Biochemist: The target is a CVNH domain-containing protein, with this sequence: MLRSIALLAGLASAAPASADVDYFDTPSGNINCSVGIDRDMSDVICTIFERTPTLPRPGNCRSSGHTVSMTNRGPVTVECDRPGTSYARPSGPGPQVLQYGERWDIGGILCVSSRKGLECRNESGHGFFLSRAKQVVY

The starting minibinder is: GKAKIFVLSKNDITVHLAVQGDIVQVRITNKKLRKIEAYTIKLDELEEFIETFEDETIKEILKELYEEIKSQ

Predicted structure:
Amino acid sequence: MLRSIALLAGLASAAPASADVDYFDTPSGNINCSVGIDRDMSDVICTIFERTPTLPRPGNCRSSGHTVSMTNRGPVTVECDRPGTSYARPSGPGPQVLQYGERWDIGGILCVSSRKGLECRNESGHGFFLSRAKQVVY
Amino acid sequence: GKAKIFVLSKNDITVHLAVQGDIVQVRITNKKLRKIEAYTIKLDELEEFIETFEDETIKEILKELYEEIKSQ
Repeated sequence: MLRSIALLAGLASAAPASADVDYFDTPSGNINCSVGIDRDMSDVICTIFERTPTLPRPGNCRSSGHTVSMTNRGPVTVECDRPGTSYARPSGPGPQVLQYGERWDIGGILCVSSRKGLECRNESGHGFFLSRAKQVVY
Repeated sequence: GKAKIFVLSKNDITVHLAVQGDIVQVRITNKKLRKIEAYTIKLDELEEFIETFEDETIKEILKELYEEIKSQ
């Protein structure tokens, strides 16, 4: 009996997630995005570091306007700023850059990098545009 | 250079850390709440960043991944 229980006690459930995750920066390094792709759901989360704020602050946030997110079918969320995050630009951009004119088109999420900014749209027609001068959600 | 990816799941929470030179990208997925968070921070701020979380499962996962990063 106890030996059988000991075999079941080996149920460490720490396993790698099966979802794919990728990251990209815009060429200036001012916008960083994380993309998750799972079987039936994808999402994008983008942070703009330096900007003139143009997004309304959600009422439940002390501060906001750096980070936006959406799934491949859901509306855009304007995220609250997180304590412990400086929002200062990193000293070095990541190695994966979505160059001007390039597209990220996976999992029902389309992001296009241009000299004007980064625009991402999903399957439902929701999306956002991020630039130093302007941040817009739709 | 490619990012080094570290991943651990406990319960309904999965954490990805992508280490790229002096930065780390943190992605936290909670399947039960259908909630996803992502952060880009300096690698040398990671230990303090972990302590800002109230969720003990998130803190536990992040601490384990931080130890794994240090062992590299």

Structural biologist: All the structures and effects on binding we discuss are computed estimates that no experiment has tested.

Biochemist: The first round makes K2E and T40I in the binder. What do those residues touch?

Structural biologist: K2, in a loop, grazes target P95. T40, on strand 4, hydrogen-bonds to target N32 and rests against target F49. The pair is predicted to impair binding, and the variant has no reliable placement on the target. Isoleucine cannot make threonine's side-chain hydrogen bond, but the charge reversal at position 2 could also be responsible.

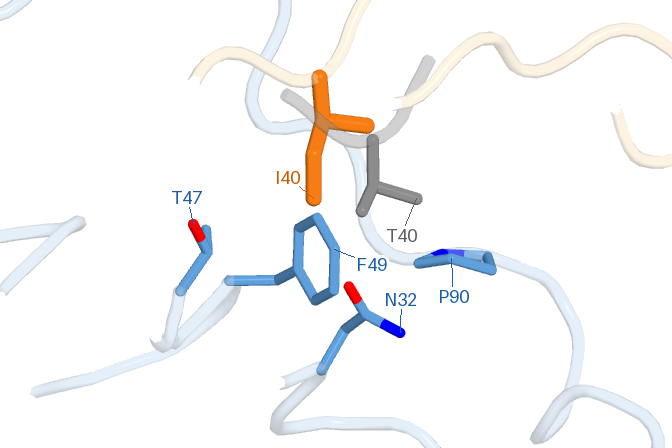
T40I near target N32, T47, F49 and P90, with the old side chain gray, the new one orange and target residues blue. Only one of the repeated predictions is pictured each time, with dashes for its possible hydrogen bonds; a bond that most other predictions lack is treated as absent in the text.

Biochemist: Back on the starting design, what about H16V?

Structural biologist: H16, on strand 2, lies against target V21. With valine, predicted affinity is lower, and how the binder sits becomes uncertain. The shorter side chain may not reach far enough to cover V21.

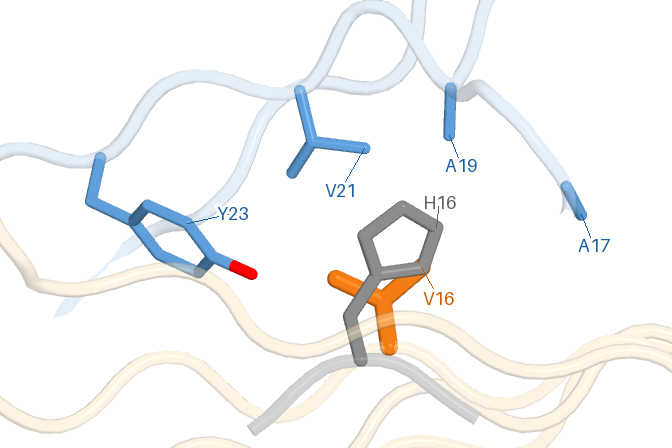
H16V with target A17, A19, V21 and Y23.

Biochemist: And K2E together with E54D?

Structural biologist: Both are loop positions: K2 brushes target P95, while E54 has no lasting contact. This variant comes out behind in the prediction, again without a dependable binding mode. K2E has now appeared in two setbacks, though never alone, and such sparse contacts explain little.

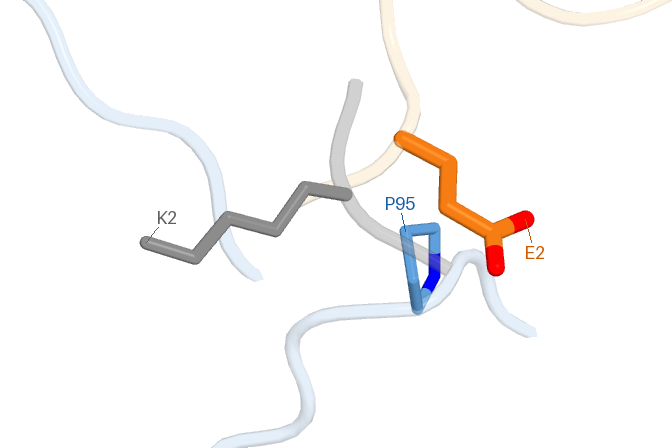
K2E beside target P95.

Biochemist: What happens with R27F and I36V?

Structural biologist: R27, on strand 3, touches target V21, hydrogen-bonds to S34 and forms a salt bridge with D43. Binder I36, on strand 4, also leans on D43. Predicted binding is greatly reduced, and no convincing complex emerges. Phenylalanine offers neither the charge nor the hydrogen bond, a plausible cause, though the smaller valine may contribute.

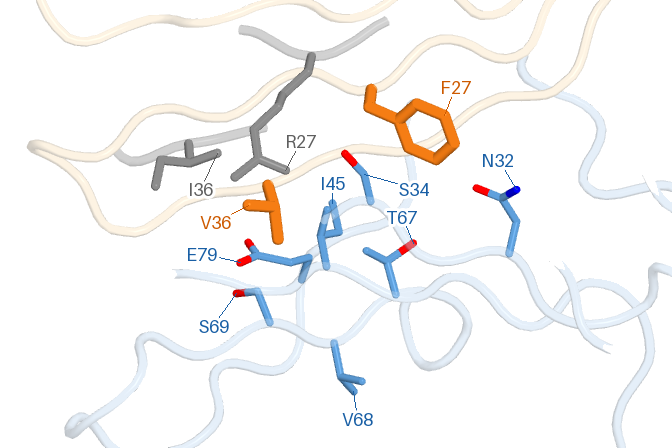
R27F and I36V with target N32, S34, I45, S69 and nearby residues.

Biochemist: How about A18L with E37S?

Structural biologist: A18, on strand 2, contacts target Y23, and E37, on strand 4, skims target I45. Together the mutations are predicted to improve binding substantially, so this becomes the best design so far. L18 reaches both Y23 and P95 of the target, while S37 makes no steady contact. The binder shifts, bringing its A3 against target G94 and P95, while its T40 loses the bond to target N32 and the contact with F49. Leucine probably covers those nonpolar rings better than alanine, but serine's share is unknown.

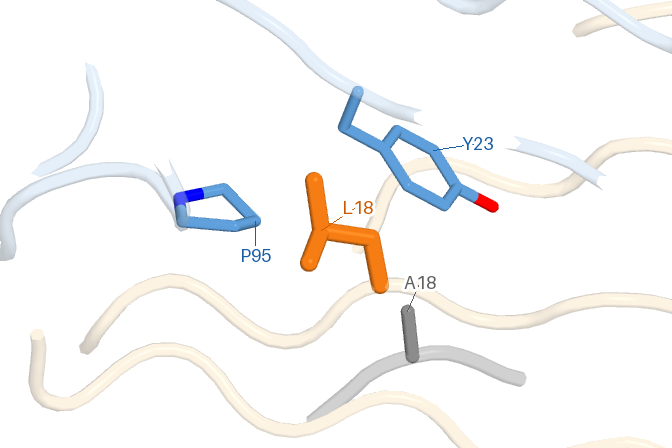
A18L with target Y23 and P95.

Biochemist: Building on that, what do D22R and Q25P do?

Structural biologist: Loop residue D22 hydrogen-bonds to target S91 through both backbone and side chain, and Q25, on strand 3, hydrogen-bonds to target N32. The combination is computed to be strongly unfavorable, leaving the binder's position unresolved. Both polar attachments are at risk, and proline, lacking a backbone NH, may also disturb the strand.

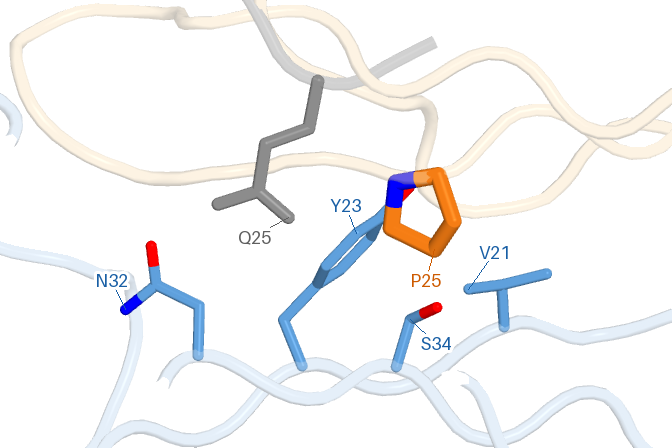
Q25P laid onto the earlier design's pose, with target V21, Y23, N32 and S34.

Biochemist: Next come K2Y and Y39L.

Structural biologist: K2 now has no stable contact, whereas Y39, on strand 4, lies against target R82. Predicted affinity is much lower, with no trustworthy arrangement of the complex. An aromatic ring offers arginine a flat face that leucine lacks, which may matter, although K2Y cannot be excluded.

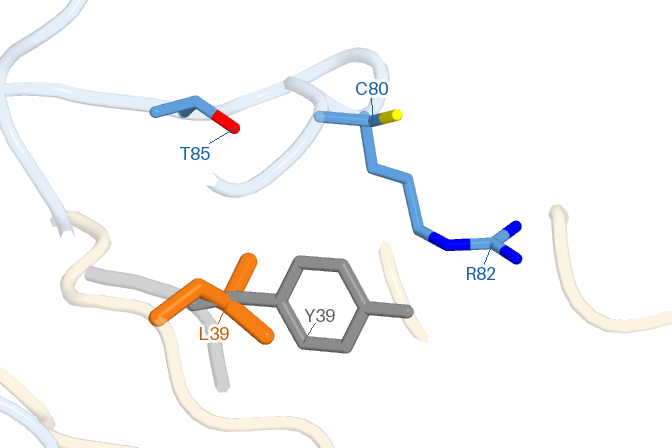
Y39L laid onto the earlier design's pose, with target C80, R82 and T85.

Biochemist: What about Q20S and K42R?

Structural biologist: Q20, on strand 2, nestles against target P90, P93 and G94. K42, on strand 4, lightly touches target G84 and S86. Predicted binding is reduced. S20 only grazes target Y23, G94 and P95, and R42 only grazes A88, R89 and P90. Binder A3 also loses target P95, and D22 loses a backbone bond to target S91. The grip on this proline-rich stretch seems to loosen.

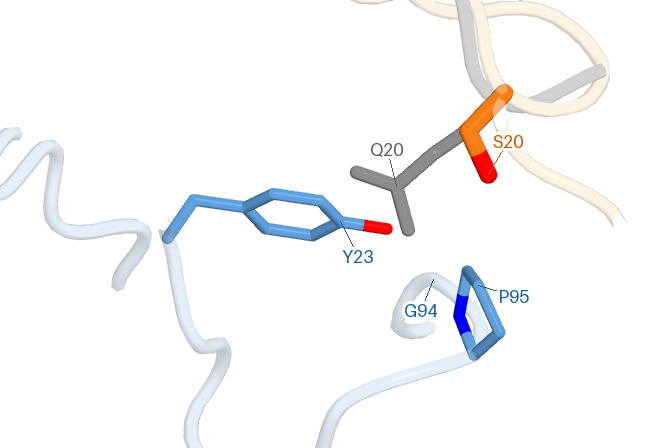
Q20S with target Y23, G94 and P95, the old binder laid onto the new pose.

Biochemist: Suppose we make Y39W and T52D.

Structural biologist: Both original residues meet target R82: Y39 lies against it, and T52, on helix 1, hydrogen-bonds to it through backbone and side chain. The variant comes out far behind in the prediction. W39 keeps the R82 contact and bonds to the target's C80 backbone, but D52 loses both bonds and touches target P83 instead. The binder shifts, with its A3 leaving target G94 and P95. An acid might be expected to suit arginine, yet no salt bridge appears. The lost bonds or the bulkier ring could be the cost.

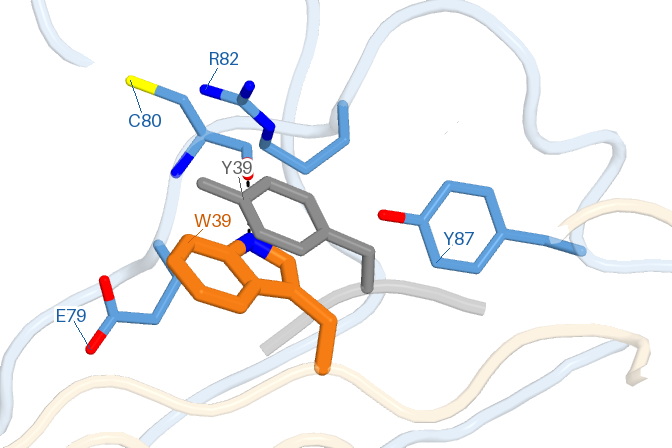
Y39W with target E79, C80, R82 and Y87.

Biochemist: And A38G by itself?

Structural biologist: A38, on strand 4, sits against target I45. Glycine is predicted to improve binding and is carried forward. G38 only brushes target I45, T67 and E79, and as the binder moves, its A3 and Q20 give up contacts around target G94. The contacts don't explain the gain; perhaps removing the methyl group lets the strand settle differently.

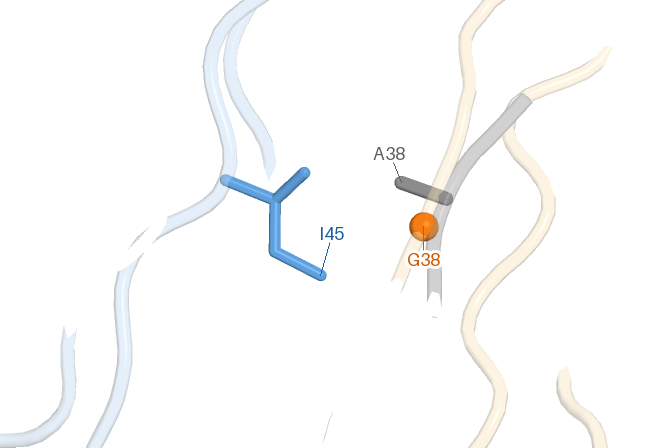
A38G beside target I45.

Biochemist: What about F49Y and E68H in the binder?

Structural biologist: Binder F49, on helix 1, rests against target R82, while E68, on helix 2, has no consistent contact. These are computed to be unfavorable. Y49 still meets R82, H68 skims target L8, and the binder shifts. No clear cause shows in those contacts.

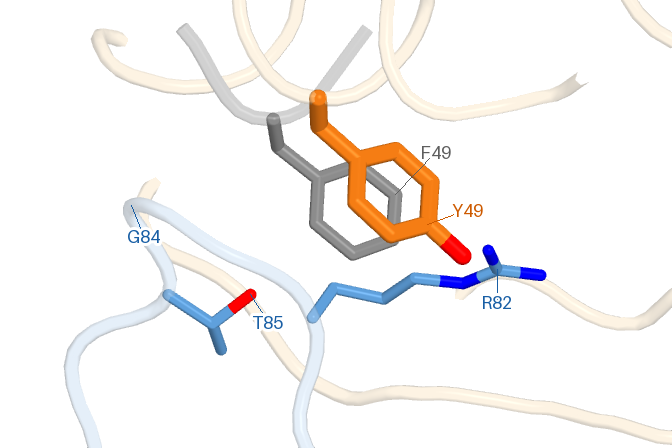
Binder F49Y with target R82, G84 and T85.

Biochemist: Then E48I with T52S?

Structural biologist: Both lie on helix 1. E48 makes no steady contact, while T52 has its bonds to target R82 and touches P83. Predicted affinity is higher, making this the best design so far. S52 preserves all of threonine's contacts, and I48 adds one with target P83. New hydrogen bonds link binder Q20 to the target's G92 backbone, Y39 to R82, and T40 to T47. Plausibly isoleucine supplies a nonpolar partner for the proline while serine retains the useful hydroxyl, though neither is tested alone.

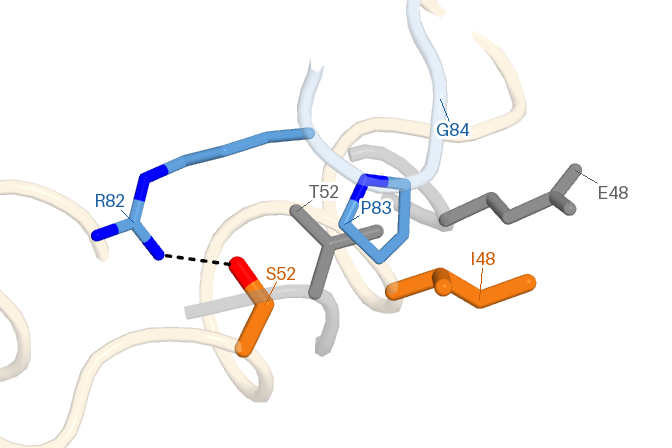
T52S and E48I with target R82, P83 and G84.

Biochemist: How do I36P and T40I fare on that design?

Structural biologist: Both are on strand 4. I36 contacts target D43, I45 and S69. T40 hydrogen-bonds to target T47 and pairs backbone to backbone with S86. Predicted binding is improved, and both mutations are kept. P36 retains the old contacts, adds target M70 and T71, and makes a backbone hydrogen bond to S69. I40 keeps the S86 pairing and fits against target T47 and F49. Binder Q25 gains contact with target Y23 and a bond to N32, while binder A3, I5 and L18 each lose a contact. Strand 4 seems to fit more snugly. T40I was also in the first round's setback, so its effect may depend on the accompanying mutation or the shifted interface.

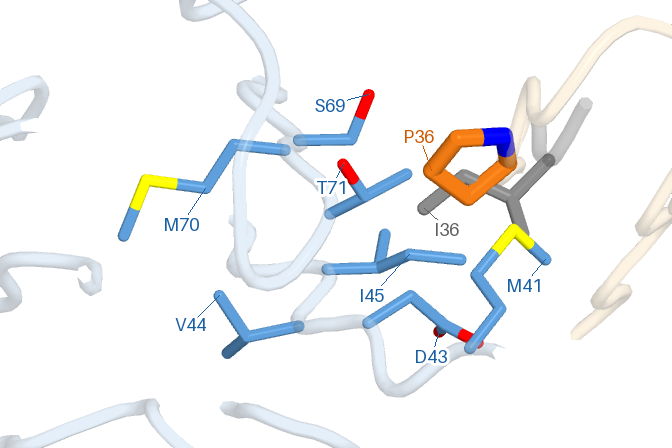
I36P with target D43, I45, S69, M70, T71 and nearby residues.

Biochemist: What about R27M and R34L?

Structural biologist: R27 now lies across target V21, S34 and I45, bonds to the backbone and side chain of S34, and pairs with D43. Binder R34, on strand 4, bonds to the target's D40 backbone and touches M41. The pair is predicted to impair binding severely. M27 retains only I45, L34 retains only M41, and the binder shifts. Nonpolar replacements keep some packing but surrender every polar link these arginines made, which probably explains the drop.

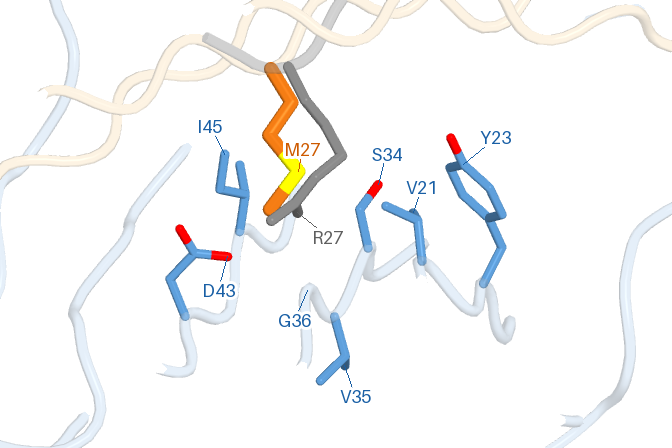
R27M with target V21, S34, D43, I45 and nearby residues.

Biochemist: And N11K?

Structural biologist: N11, in a loop, just brushes target M1. Predicted binding is essentially unchanged, so the best design so far stands. K11 has no lasting contact, suggesting that this position contributes little.

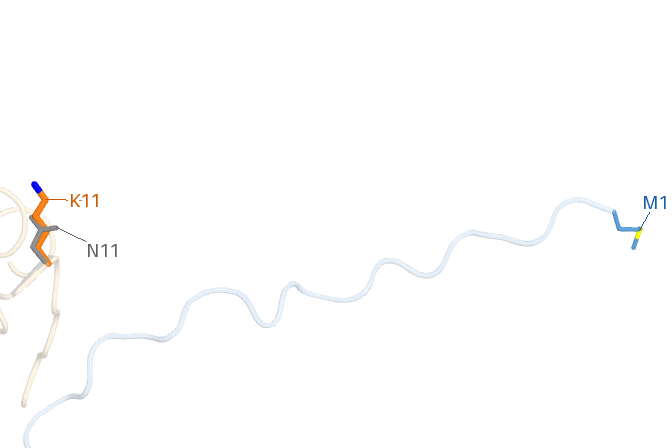
N11K near target M1.

Biochemist: What happens with R27K and K42E?

Structural biologist: R27 has its network with target V21, S34, D43 and I45. K42 touches target S86 and pairs with G84 backbone to backbone. Predicted affinity is far lower. K27 keeps V21, I45 and the D43 salt bridge but loses S34, while E42 keeps only S86. The binder shifts, breaking its R34 bond to target D40 and its P36 bond to target S69. Charge alone may not replace arginine's branched hydrogen-bonding tip, though K42E clouds that inference.

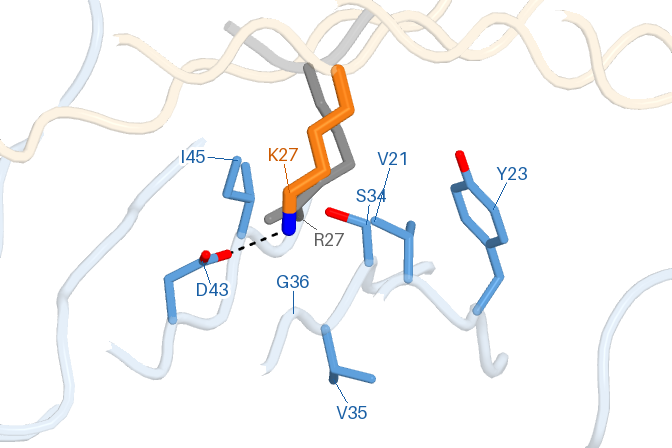
R27K with target V21, S34, D43, I45 and nearby residues.

Biochemist: How about S9G with F53R?

Structural biologist: S9, on strand 1, grazes target S4, and loop residue F53 lies against target R82. This is computed to be highly unfavorable. G9 has no steady contact, and R53 puts a positive charge close to R82. The binder moves, its P36 losing target S69 and M70 and its I41 losing target G84. Repulsion is the likely reason, although glycine could also weaken the strand.

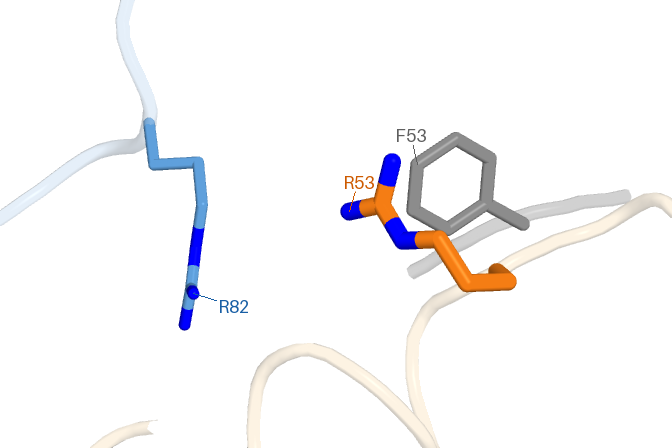
F53R beside target R82.

Biochemist: And R27E alone?

Structural biologist: R27 again starts with its S34 bonds, D43 salt bridge and packing against V21 and I45 on the target. Glutamate comes out well behind in the prediction, a large loss. E27 keeps only I45 and places a negative charge near D43, and the displaced binder's P36 loses target S69 and M70. This single mutation isolates position 27, where attraction apparently turns into repulsion.

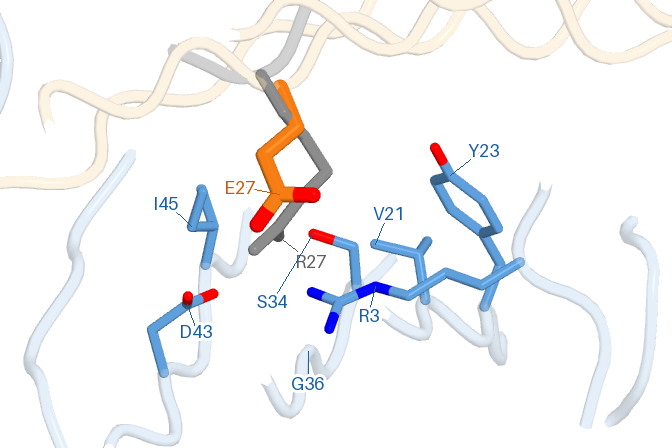
R27E with target V21, S34, D43, I45 and nearby residues.

Biochemist: Which design is best overall?

Structural biologist: The one carrying A18L, I36P, E37S, A38G, T40I, E48I and T52S. Its interface is confidently modeled, and its predicted affinity is much higher than the starting design's. Its sequence is: GKAKIFVLSKNDITVHLLVQGDIVQVRITNKKLRKPSGYIIKLDELEIFIESFEDETIKEILKELYEEIKSQ

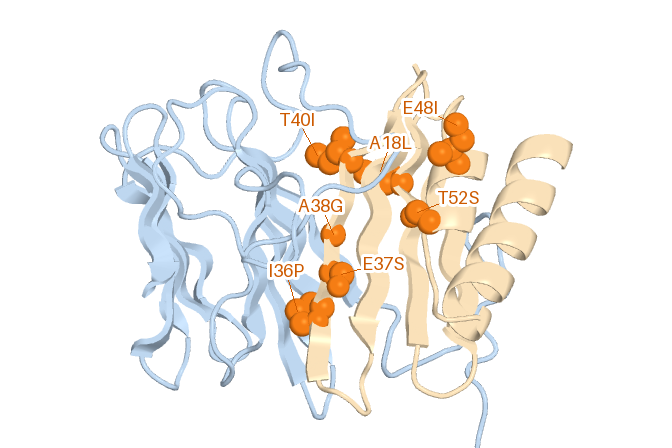
The final complex, with the target pale blue, the binder pale orange and side chains that differ from the start as orange spheres.

Biochemist: So what does this target want from a binder?

Structural biologist: The predictions favor arginine at binder position 27, serving target S34 and D43 at once. Around it, they favor H16 against target V21, leucine at 18 against Y23, and Q25 bonded to N32. Along strand 4, the preferred design has R34 reaching the target's D40 backbone, proline at 36 near S69, glycine at 38, isoleucine at 40 against T47 and F49, and backbone pairing with G84 and S86. Target R82 is best accommodated by binder Y39, F49 and F53 plus a small hydroxyl residue at 52, with a nonpolar side chain at 48 beside target P83.

They disfavor replacing R27, shortening H16 to valine, putting negative charge near target D43 or positive charge near R82, and giving up the hydrogen bonds at position 52. Most of these preferences come from paired mutations, so the evidence for individual positions is clearest at 16, 27 and 38.